A lone aspartate, near the start of the target's first helix, stands out in a site rich in arginine and lysine. The target is small ribosomal subunit protein eS19 from Aeropyrum pernix, and the binder is a nanobody.

Target sequence: MVNALEVPADLLIRRVARKLKEKYPQVKPPAWAYFAKTGPHKERPPTDRDWWYVRAASILRKLYKSPEPIGIETFRTIYGGRQNRGSAPEHFRKAGGSVPRKILQQLEEAGLVVKVPGRGRTISPAGRSLLDTTAREIMEELVKTRPELERYL

Starting nanobody: QVQLQESGGGLVQPGGSLRLSCAASGFFFEFYEMGWVRQAPGEGREWVSAITAFDGSAYYADSVKGRFTIARDNVKNTLYLLMDSLKSDDTAVYYCARADDLFVFSADDYDYWGQGTQVTVSS

A model of the two together, with the target as the first chain:
């Protein structure tokens, strides 16, 4: 049985992002997300109009990988805290820091993550199922063009 | 086991060009985001460029944008860095590196590294 970590992260994250956008109304960008700083102060800005869902899927995958709950500050380091601190405007950096918090709230409302008081969040059984099911779909498609991958099914 | 081997470094004049190559083995190369990181003498490691696994989207540090091009050949399991308009500030050891995640933003986010190839830009 293939699991979520046995397929390319890029494919899994993009496919899960599409599912979140289409099937999970709790996961949607708030109005301020249009003004969230994701531009020139980051080494790798998002270029996709659906970046909110891609970020949500990425967060969900990181929770899947982790044996322990993950706190919001860890996600701020991963997605926003790597920029040069010397010249970044404080207003834009603070707005970008709100993104992981809001996404985690939405994923919790959707039943895909569980809050562990005092510790952070971890993935729920429903969240694991979403990722594993998506991974199975991806691997079945990959096997059609890459038969050597059949041993993973 | 994962192996990454860089080649193509050397001595070049300012304004010159080099093409770095990285031969990958021991893993399904096409499944992983790959990147280049450099380290100048006496300095920390600096992320240079990354390329995604599936759609081949390329990303660059501001210091090299417009001058460097990252590319991958998933048939040959080879990562490339084409460096144009080289400056003395580009002098460094260049490392090929592999990531097991999307959104790799710094040198610390890679899980496997090559041994590096020296690039020296001087007149």
């Amino acid at each position: 049985m293939v699991n979520a970590l046995e397929v390319p992260a890029d494919l899994l994250i993009r496919r899960v992002a599409r599912k979140l956008k289409e099937k999970y109304p709790q996961v949607k960008p708030p109005a301020w997300a249009y003004f969230a700083k994701t531009g020139p102060h980051k080494e790798r800005p998002p270029t996709d109009r659906d970046w909110w869902y891609v970020r949500a899927a990425s967060i969900l995958r990181k929770l899947y990988k982790s044996p322990e709950p993950i706190g919001i500050e860890t996600f701020r380091t991963i997605y926003g805290g790597r920029q040069n601190r010397g010249s970044a405007p404080e207003h834009f950096r603070k707005a970008g820091g709100s993104v992981p918090r809001k996404i985690l709230q939405q994923l919790e409302e959707a039943g895909l993550v569980v809050k562990v008081p005092g510790r952070g969040r971890t993935i729920s059984p429903a969240g694991r199922s979403l990722l594993d099911t998506t991974a199975r779909e991806i691997m079945e498609e990959l096997v059609k063009t890459r038969p050597e991958l059949e041993r993973y099914l | 086991q994962v192996q990454l081997q860089e080649s193509g470094g050397g001595l070049v004049q300012p304004g010159g060009s080099l093409r770095l190559s990285c031969a990958a083995s021991g893993f399904f190369f096409e499944f992983y985001e790959m990147g280049w990181v450099r380290q100048a003498p006496g300095e920390g490691r600096e992320w240079v460029s990354a390329i995604t696994a599936f759609d081949g989207s390329a990303y660059y540090a501001d210091s090299v944008k417009g001058r460097f091009t990252i590319a991958r050949d998933n048939v040959k399991n080879t990562l490339y860095l084409l460096m144009d308009s080289l400056k003395s500030d580009d002098t460094a050891v260049y490392y090929c590196a592999r990531a097991d995640d999307l959104f790799v933003f710094s040198a610390d986010d890679y899980d496997y590294w090559g041994q590096g190839t020296q690039v020296t830009v001087s007149s």

All structures and binding effects described here are computed, not measured. Residues are numbered sequentially along each chain, without an antibody scheme. Each variant is made from the baseline, the best design so far, and compared with it.

## Variant 1: E33W, D100Y, D101W

Aromatic residues replace three binder acids, one in CDR1 and two in CDR3. The starting nanobody cannot be placed reliably on the target, so their original contacts are unknown. Predicted binding is just as poor, and the placement remains uncertain.

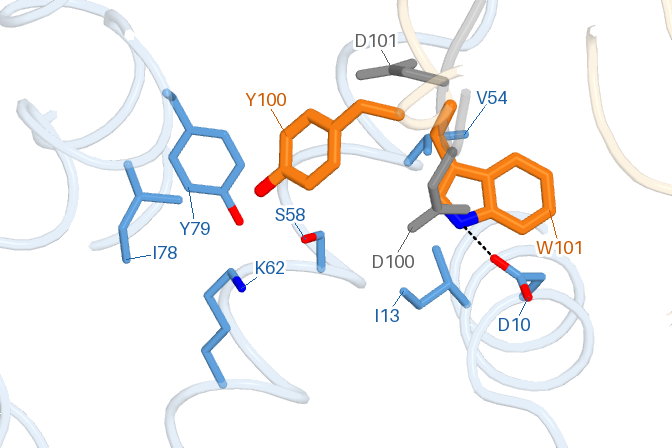
D101W and D100Y near target D10, S58 and Y79, with old side chains in gray, new ones in orange and target residues in blue. Throughout, dashed lines are the polar contacts of just the one model drawn; some don't hold up in repeat predictions, and the text doesn't count them.

## Variant 2: D101E

This substitution lengthens a CDR3 acid by one methylene. Predicted affinity stays equally low, with no dependable pose to interpret.

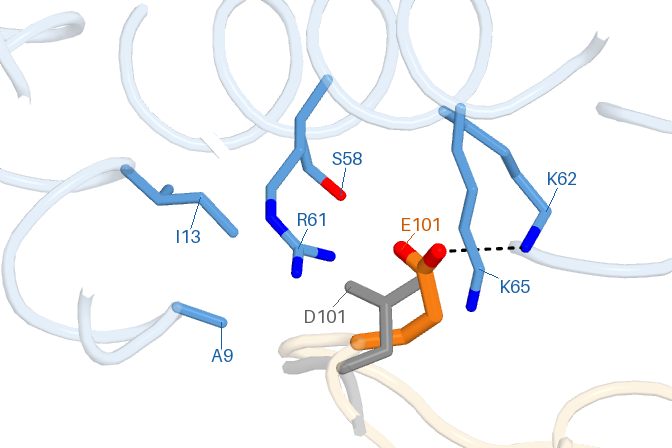
D101E with target S58, R61, K62 and K65.

## Variant 3: F54S

In CDR2, a phenyl ring gives way to a small hydroxyl. The calculation rates this no better than the start and again leaves the complex unresolved.

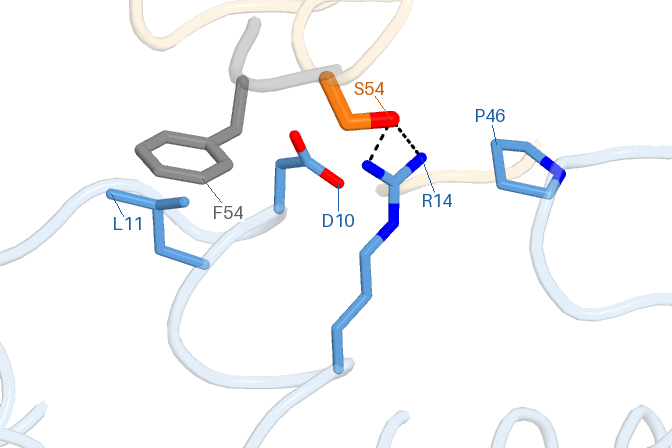
F54S with target D10, L11 and R14.

## Variant 4: E30D, D100Y, F103Y

A CDR1 acid is shortened, and two tyrosines enter CDR3. Predicted binding remains poor, and no contacts can be trusted.

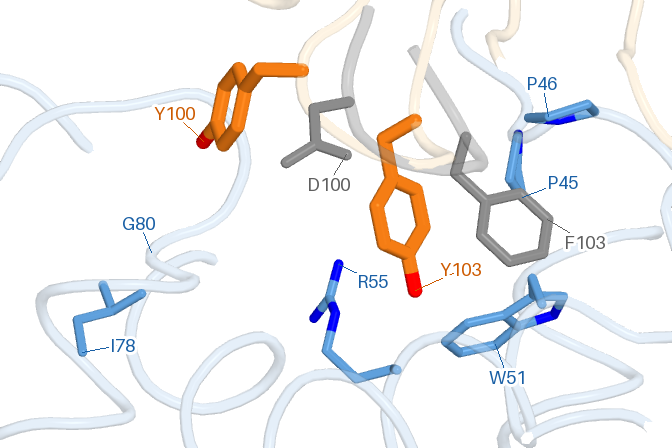
F103Y and D100Y with target W51, R55 and I78.

## Variant 5: F28M

Flexible methionine replaces a ring in CDR1. Predicted affinity is unchanged and the pose still unsettled, leaving the starting nanobody as the baseline.

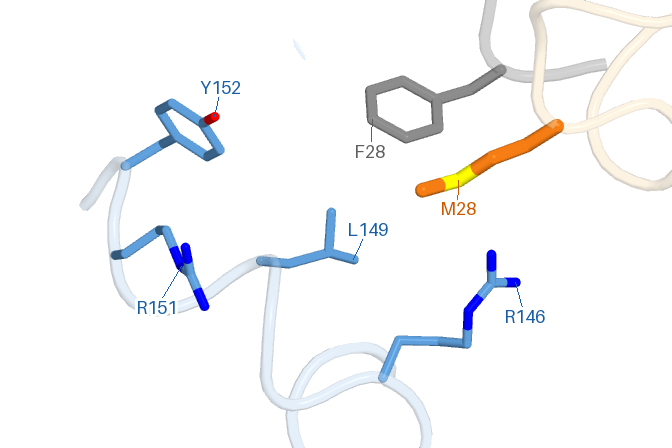
F28M with target R146, L149 and Y152.

## Variant 6: E33M, L102V, F103Y

A CDR1 acid becomes nonpolar, while CDR3 takes a smaller aliphatic residue and a ring hydroxyl. None of the old residues has assignable contacts. Predicted affinity increases greatly, and all three substitutions are carried forward.

The nanobody now has a defined pose. Its M33 rests against target D10, and its V102 against D10 and I13. Binder Y103 lies against target R55 and Y79, hydrogen bonding to both the side chain and backbone of R55. Removing a negative charge beside D10 and adding a bonding hydroxyl plausibly help, but no substitution is isolated. Neither losing that charge in variant 1 nor adding that hydroxyl in variant 4 is enough.

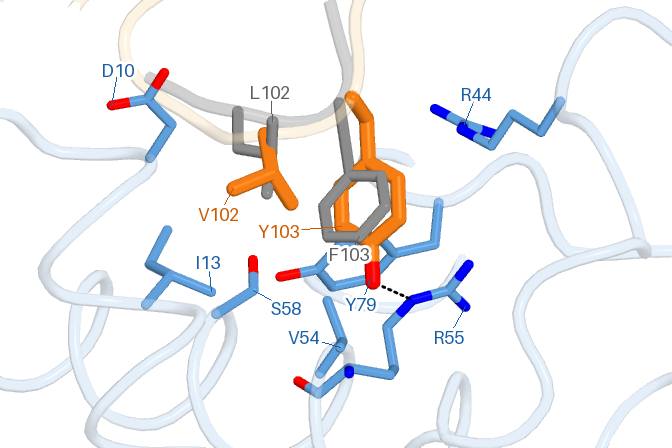
F103Y and L102V with target D10, I13, R55 and Y79.

## Variant 7: D109E

Binder D109, in CDR3, forms a salt bridge with target R44. With glutamate there, predicted binding is much weaker. No reliable pose survives, and since the charge is retained, side-chain length or loop shape may be responsible.

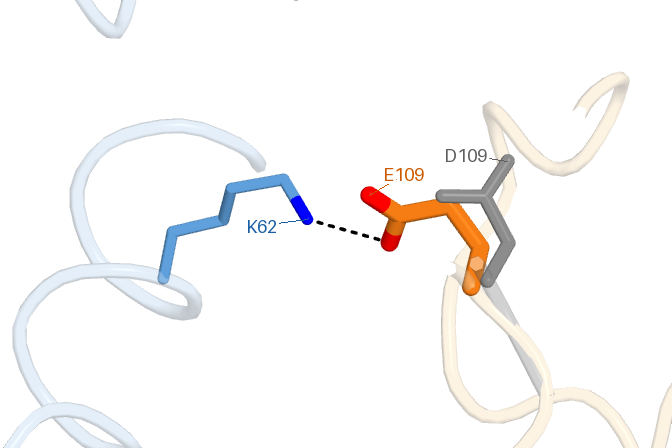
D109E with target K62.

## Variant 8: F54S

Serine again replaces binder F54, which in this baseline touches target L11 and L142. Predicted affinity decreases.

In a shifted pose, the serine hydrogen bonds to target R14 and, through its backbone, to D10. Binder A53 loses its own backbone bond to D10, and binder F28 slides from target Y152 toward L149. The new polar contacts apparently do not repay what the rearrangement costs.

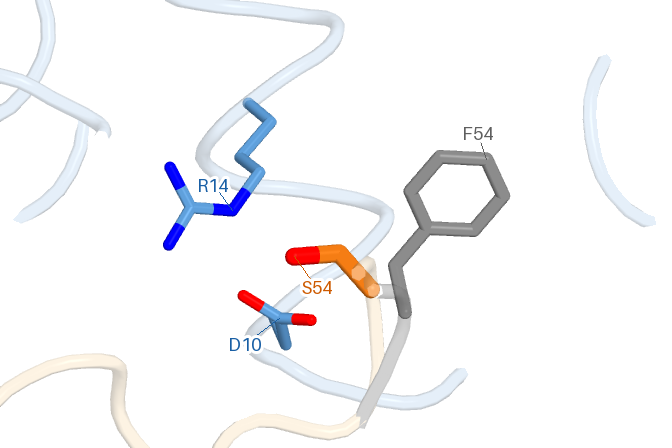
F54S with target D10 and R14.

## Variant 9: A53H, D100R, D109W

The backbone of binder A53, in CDR2, bonds to target D10. In CDR3, D100 pairs with target R61 and K65, and D109 with target R44. Replacing all three is strongly disfavored by the calculation.

The pose becomes indeterminate. Losing two acids and putting arginine beside basic residues is a likely cause, though added bulk could also contribute.

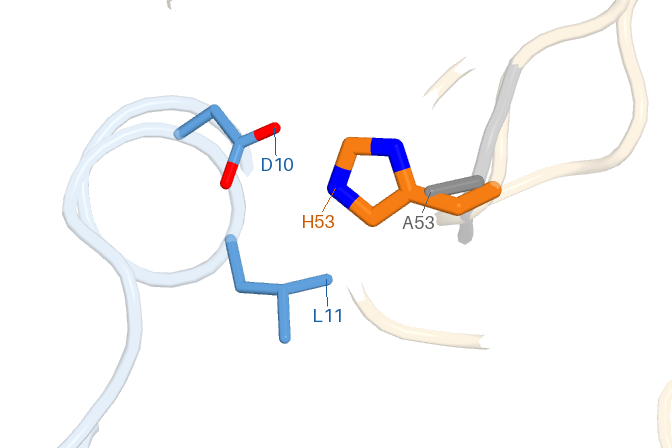
A53H with target D10 and L11.

## Variant 10: S106N

Asparagine replaces a CDR3 serine that has no persistent target contact. Predicted affinity is about the same, and the baseline stands.

The asparagine meets target K42, hydrogen bonding to its backbone and to E43, while binder E30 gains a salt bridge to target R151. Binder Y103, however, loses some of its hold on target R55, so gains and losses may cancel.

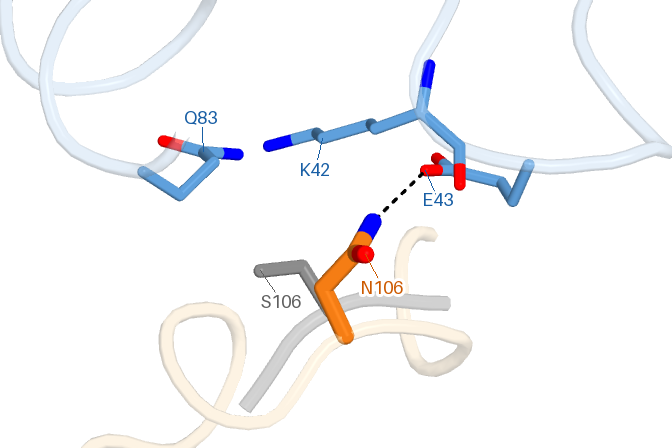
S106N with target K42, E43 and Q83.

## Variant 11: A53S

A hydroxyl is added to binder A53, whose backbone bonds to target D10. Predicted binding is slightly stronger, and this becomes the baseline.

Serine keeps that bond and adds another to D10, a reasonable explanation for a small gain. The pose also shifts, bringing binder F31 onto target M139 and binder F54 onto target P8.

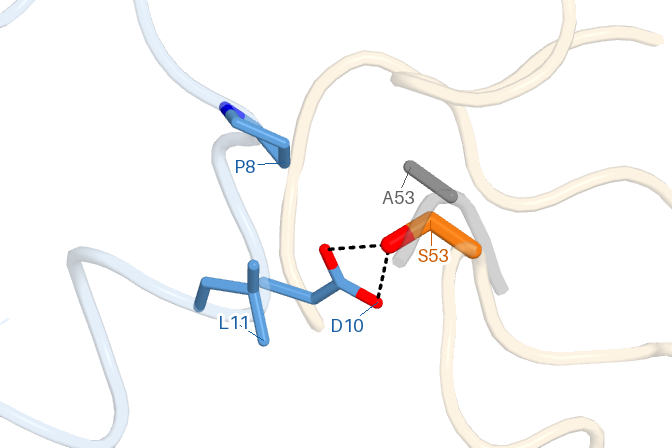
A53S with target P8, D10 and L11.

## Variant 12: F54T

Threonine replaces binder F54, now nestled against target P8, L11 and L142. Predicted affinity is higher, and the substitution is kept.

The threonine makes no lasting contact. As the nanobody shifts, its F31 gains packing with target R146, its Y32 with P8 and its D100 with K65, while its S53 loses the backbone bond to D10. The benefit therefore seems indirect. Smaller size alone cannot explain it, given serine's result in variant 8; threonine's branching or the neighboring A53S may make the difference.

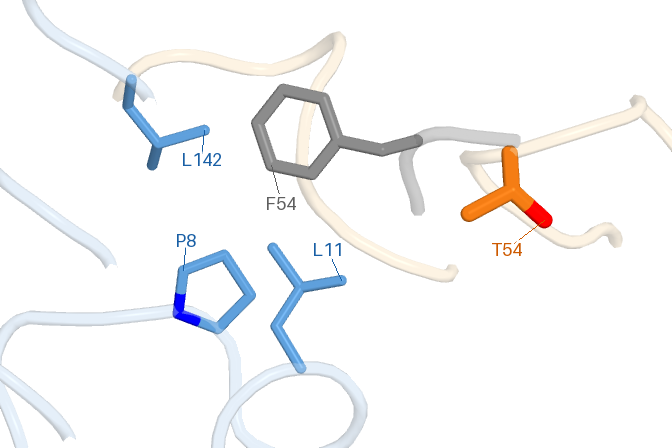
F54T with target P8, L11 and L142.

## Variant 13: S53N, D101V, V102W

Binder S53 now only grazes target D10. Binder D101 hydrogen bonds to target S58 and pairs with K62, and binder V102 fits against target D10, I13 and R14. With the three replaced, predicted affinity decreases sharply.

No credible pose remains. Valine cannot make the acid's polar contacts, and tryptophan may be too large for its space, but the effects cannot be separated.

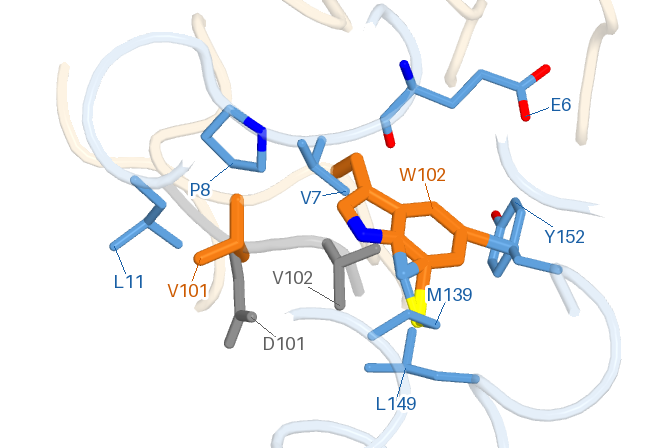
V102W and D101V with target V7, P8, L11 and L149.

## Variant 14: Y32E, D100W, S106E

In the baseline, binder Y32 in CDR1 covers target V7 and P8, binder D100 bridges target R61 and K65, and binder S106 brushes target R82. Predicted binding hardly changes, and the substitutions are not retained.

The pose, however, is different. Binder E32 pairs with target R61, and binder E106 with target K42. The tryptophan lies across target R55, S58, I59, K62, I78 and Y79. New salt bridges and broad packing seem to compensate for the contacts given up.

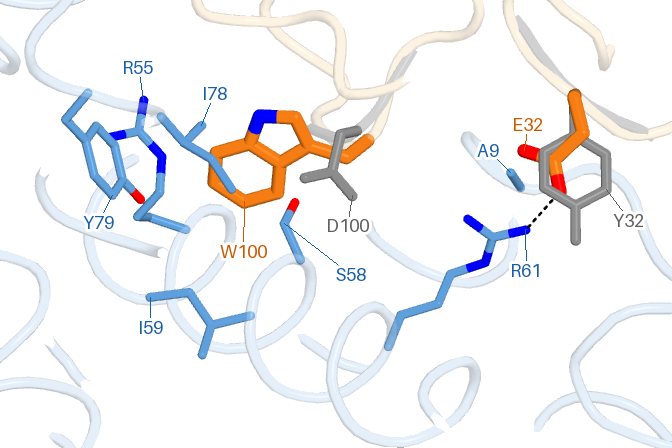
D100W and Y32E with target R55, R61, I78 and Y79.

## Variant 15: F28I, M33T, Y110F

Binder F28 sits against target E148, L149 and Y152, and binder M33 against target D10. Y110, in CDR3, has no consistent partner. The combination gives lower predicted affinity.

The pose shifts, with isoleucine touching target L149, Y152 and L153, threonine hydrogen bonding to D10, and the new phenylalanine unengaged. Binder Y103 loses a hydrogen bond to target R55. That loss, or less packing at D10, may contribute, but no single substitution can be blamed.

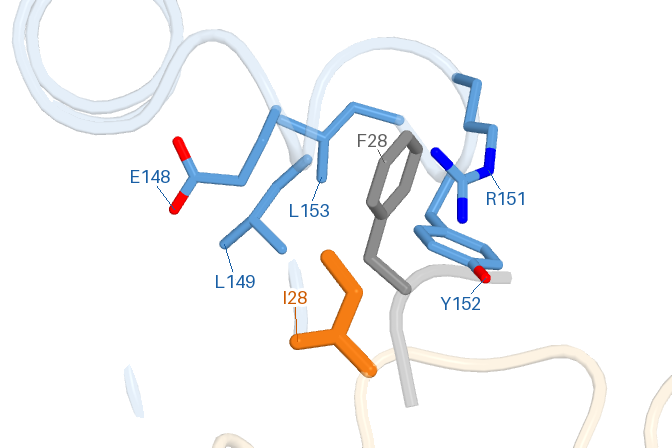
F28I with target E148, L149, Y152 and L153.

## Variant 16: V104E

An acid replaces a CDR3 valine that makes no sustained contact with the target. Predicted affinity is far lower, and the nanobody can no longer be placed with confidence. Target contacts do not explain this; the valine may support the shape of the loop.

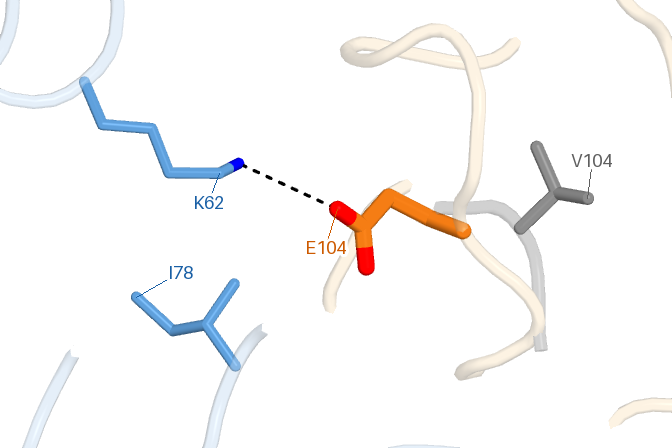
V104E with target K62 and I78.

## Variant 17: F28L

Leucine replaces the binder ring that spans target E148, L149 and Y152. The calculation slightly disfavors it.

Of those three, leucine reaches only L149, suggesting that a flat ring covers this patch better. Elsewhere, binder D109 gains a salt bridge to target R85, while binder Y103 loses packing with target R44 and S58.

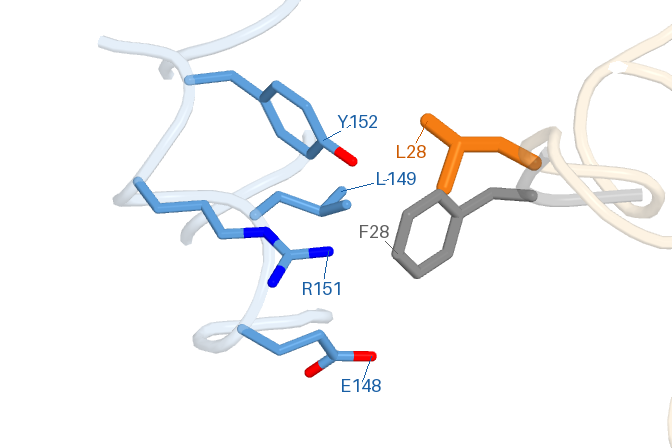
F28L with target E148, L149 and Y152.

## Variant 18: F28I, E30D, D108N

Binder F28, on the same patch, is changed along with E30, which pairs with target R146, and D108, a CDR3 acid without a regular partner. Predicted binding is much weaker.

Isoleucine touches only target Y152, the shortened acid keeps its salt bridge, and asparagine skims target R82. In the shifted pose, binder F31 leaves target L142 and R146 for E6, V7 and P8. Reduced coverage of the target's C-terminal region and one fewer negative charge are both possible causes.

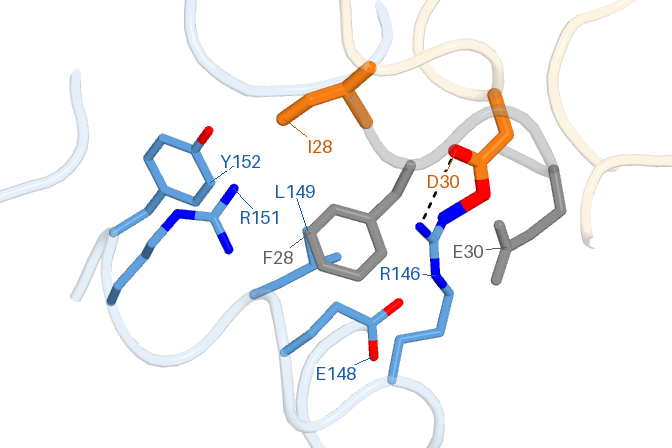
F28I and E30D with target R146, L149 and Y152.

## The resulting design

The best design overall is variant 12, which carries E33M, A53S, F54T, L102V and F103Y. Its predicted affinity is far higher than the start's, and its interface is modelled with confidence.

Final nanobody: QVQLQESGGGLVQPGGSLRLSCAASGFFFEFYMMGWVRQAPGEGREWVSAITSTDGSAYYADSVKGRFTIARDNVKNTLYLLMDSLKSDDTAVYYCARADDVYVFSADDYDYWGQGTQVTVSS

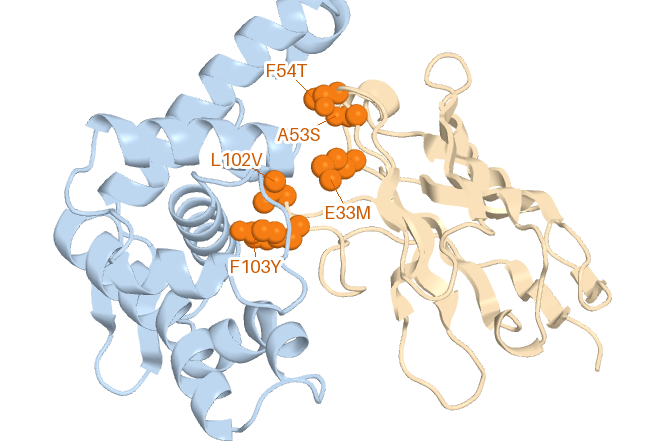
The final complex, with the target in pale blue, the binder in pale orange and side chains that differ from the start as orange spheres.

## What this target wants

The predictions favor a CDR3 that combines acids with close packing. Binder D100 pairs with target R61 and K65, and binder D101 with K62. A compact hydrophobe at binder position 102 fits target D10, I13 and R14. Tyrosine at 103 bonds to target R55 and lies against R44, S58 and Y79, while binder F105 adds packing on R44.

In CDR1, they favor methionine at 33 beside target D10, an acid at 30 for target R146, and aromatic rings at 28, 31 and 32 over the target's two terminal regions. In CDR2, serine at 53 has a slight edge, and threonine at 54 is preferred to phenylalanine despite making no steady contact.

The calculations argue against glutamate at binder positions 104 or 109, serine at 54 beside A53 and, mildly, leucine at 28. Combinations that remove CDR3 acids while adding bulk are also risky: the one that preserves a well-placed baseline's predicted affinity supplies acids elsewhere and adopts another pose.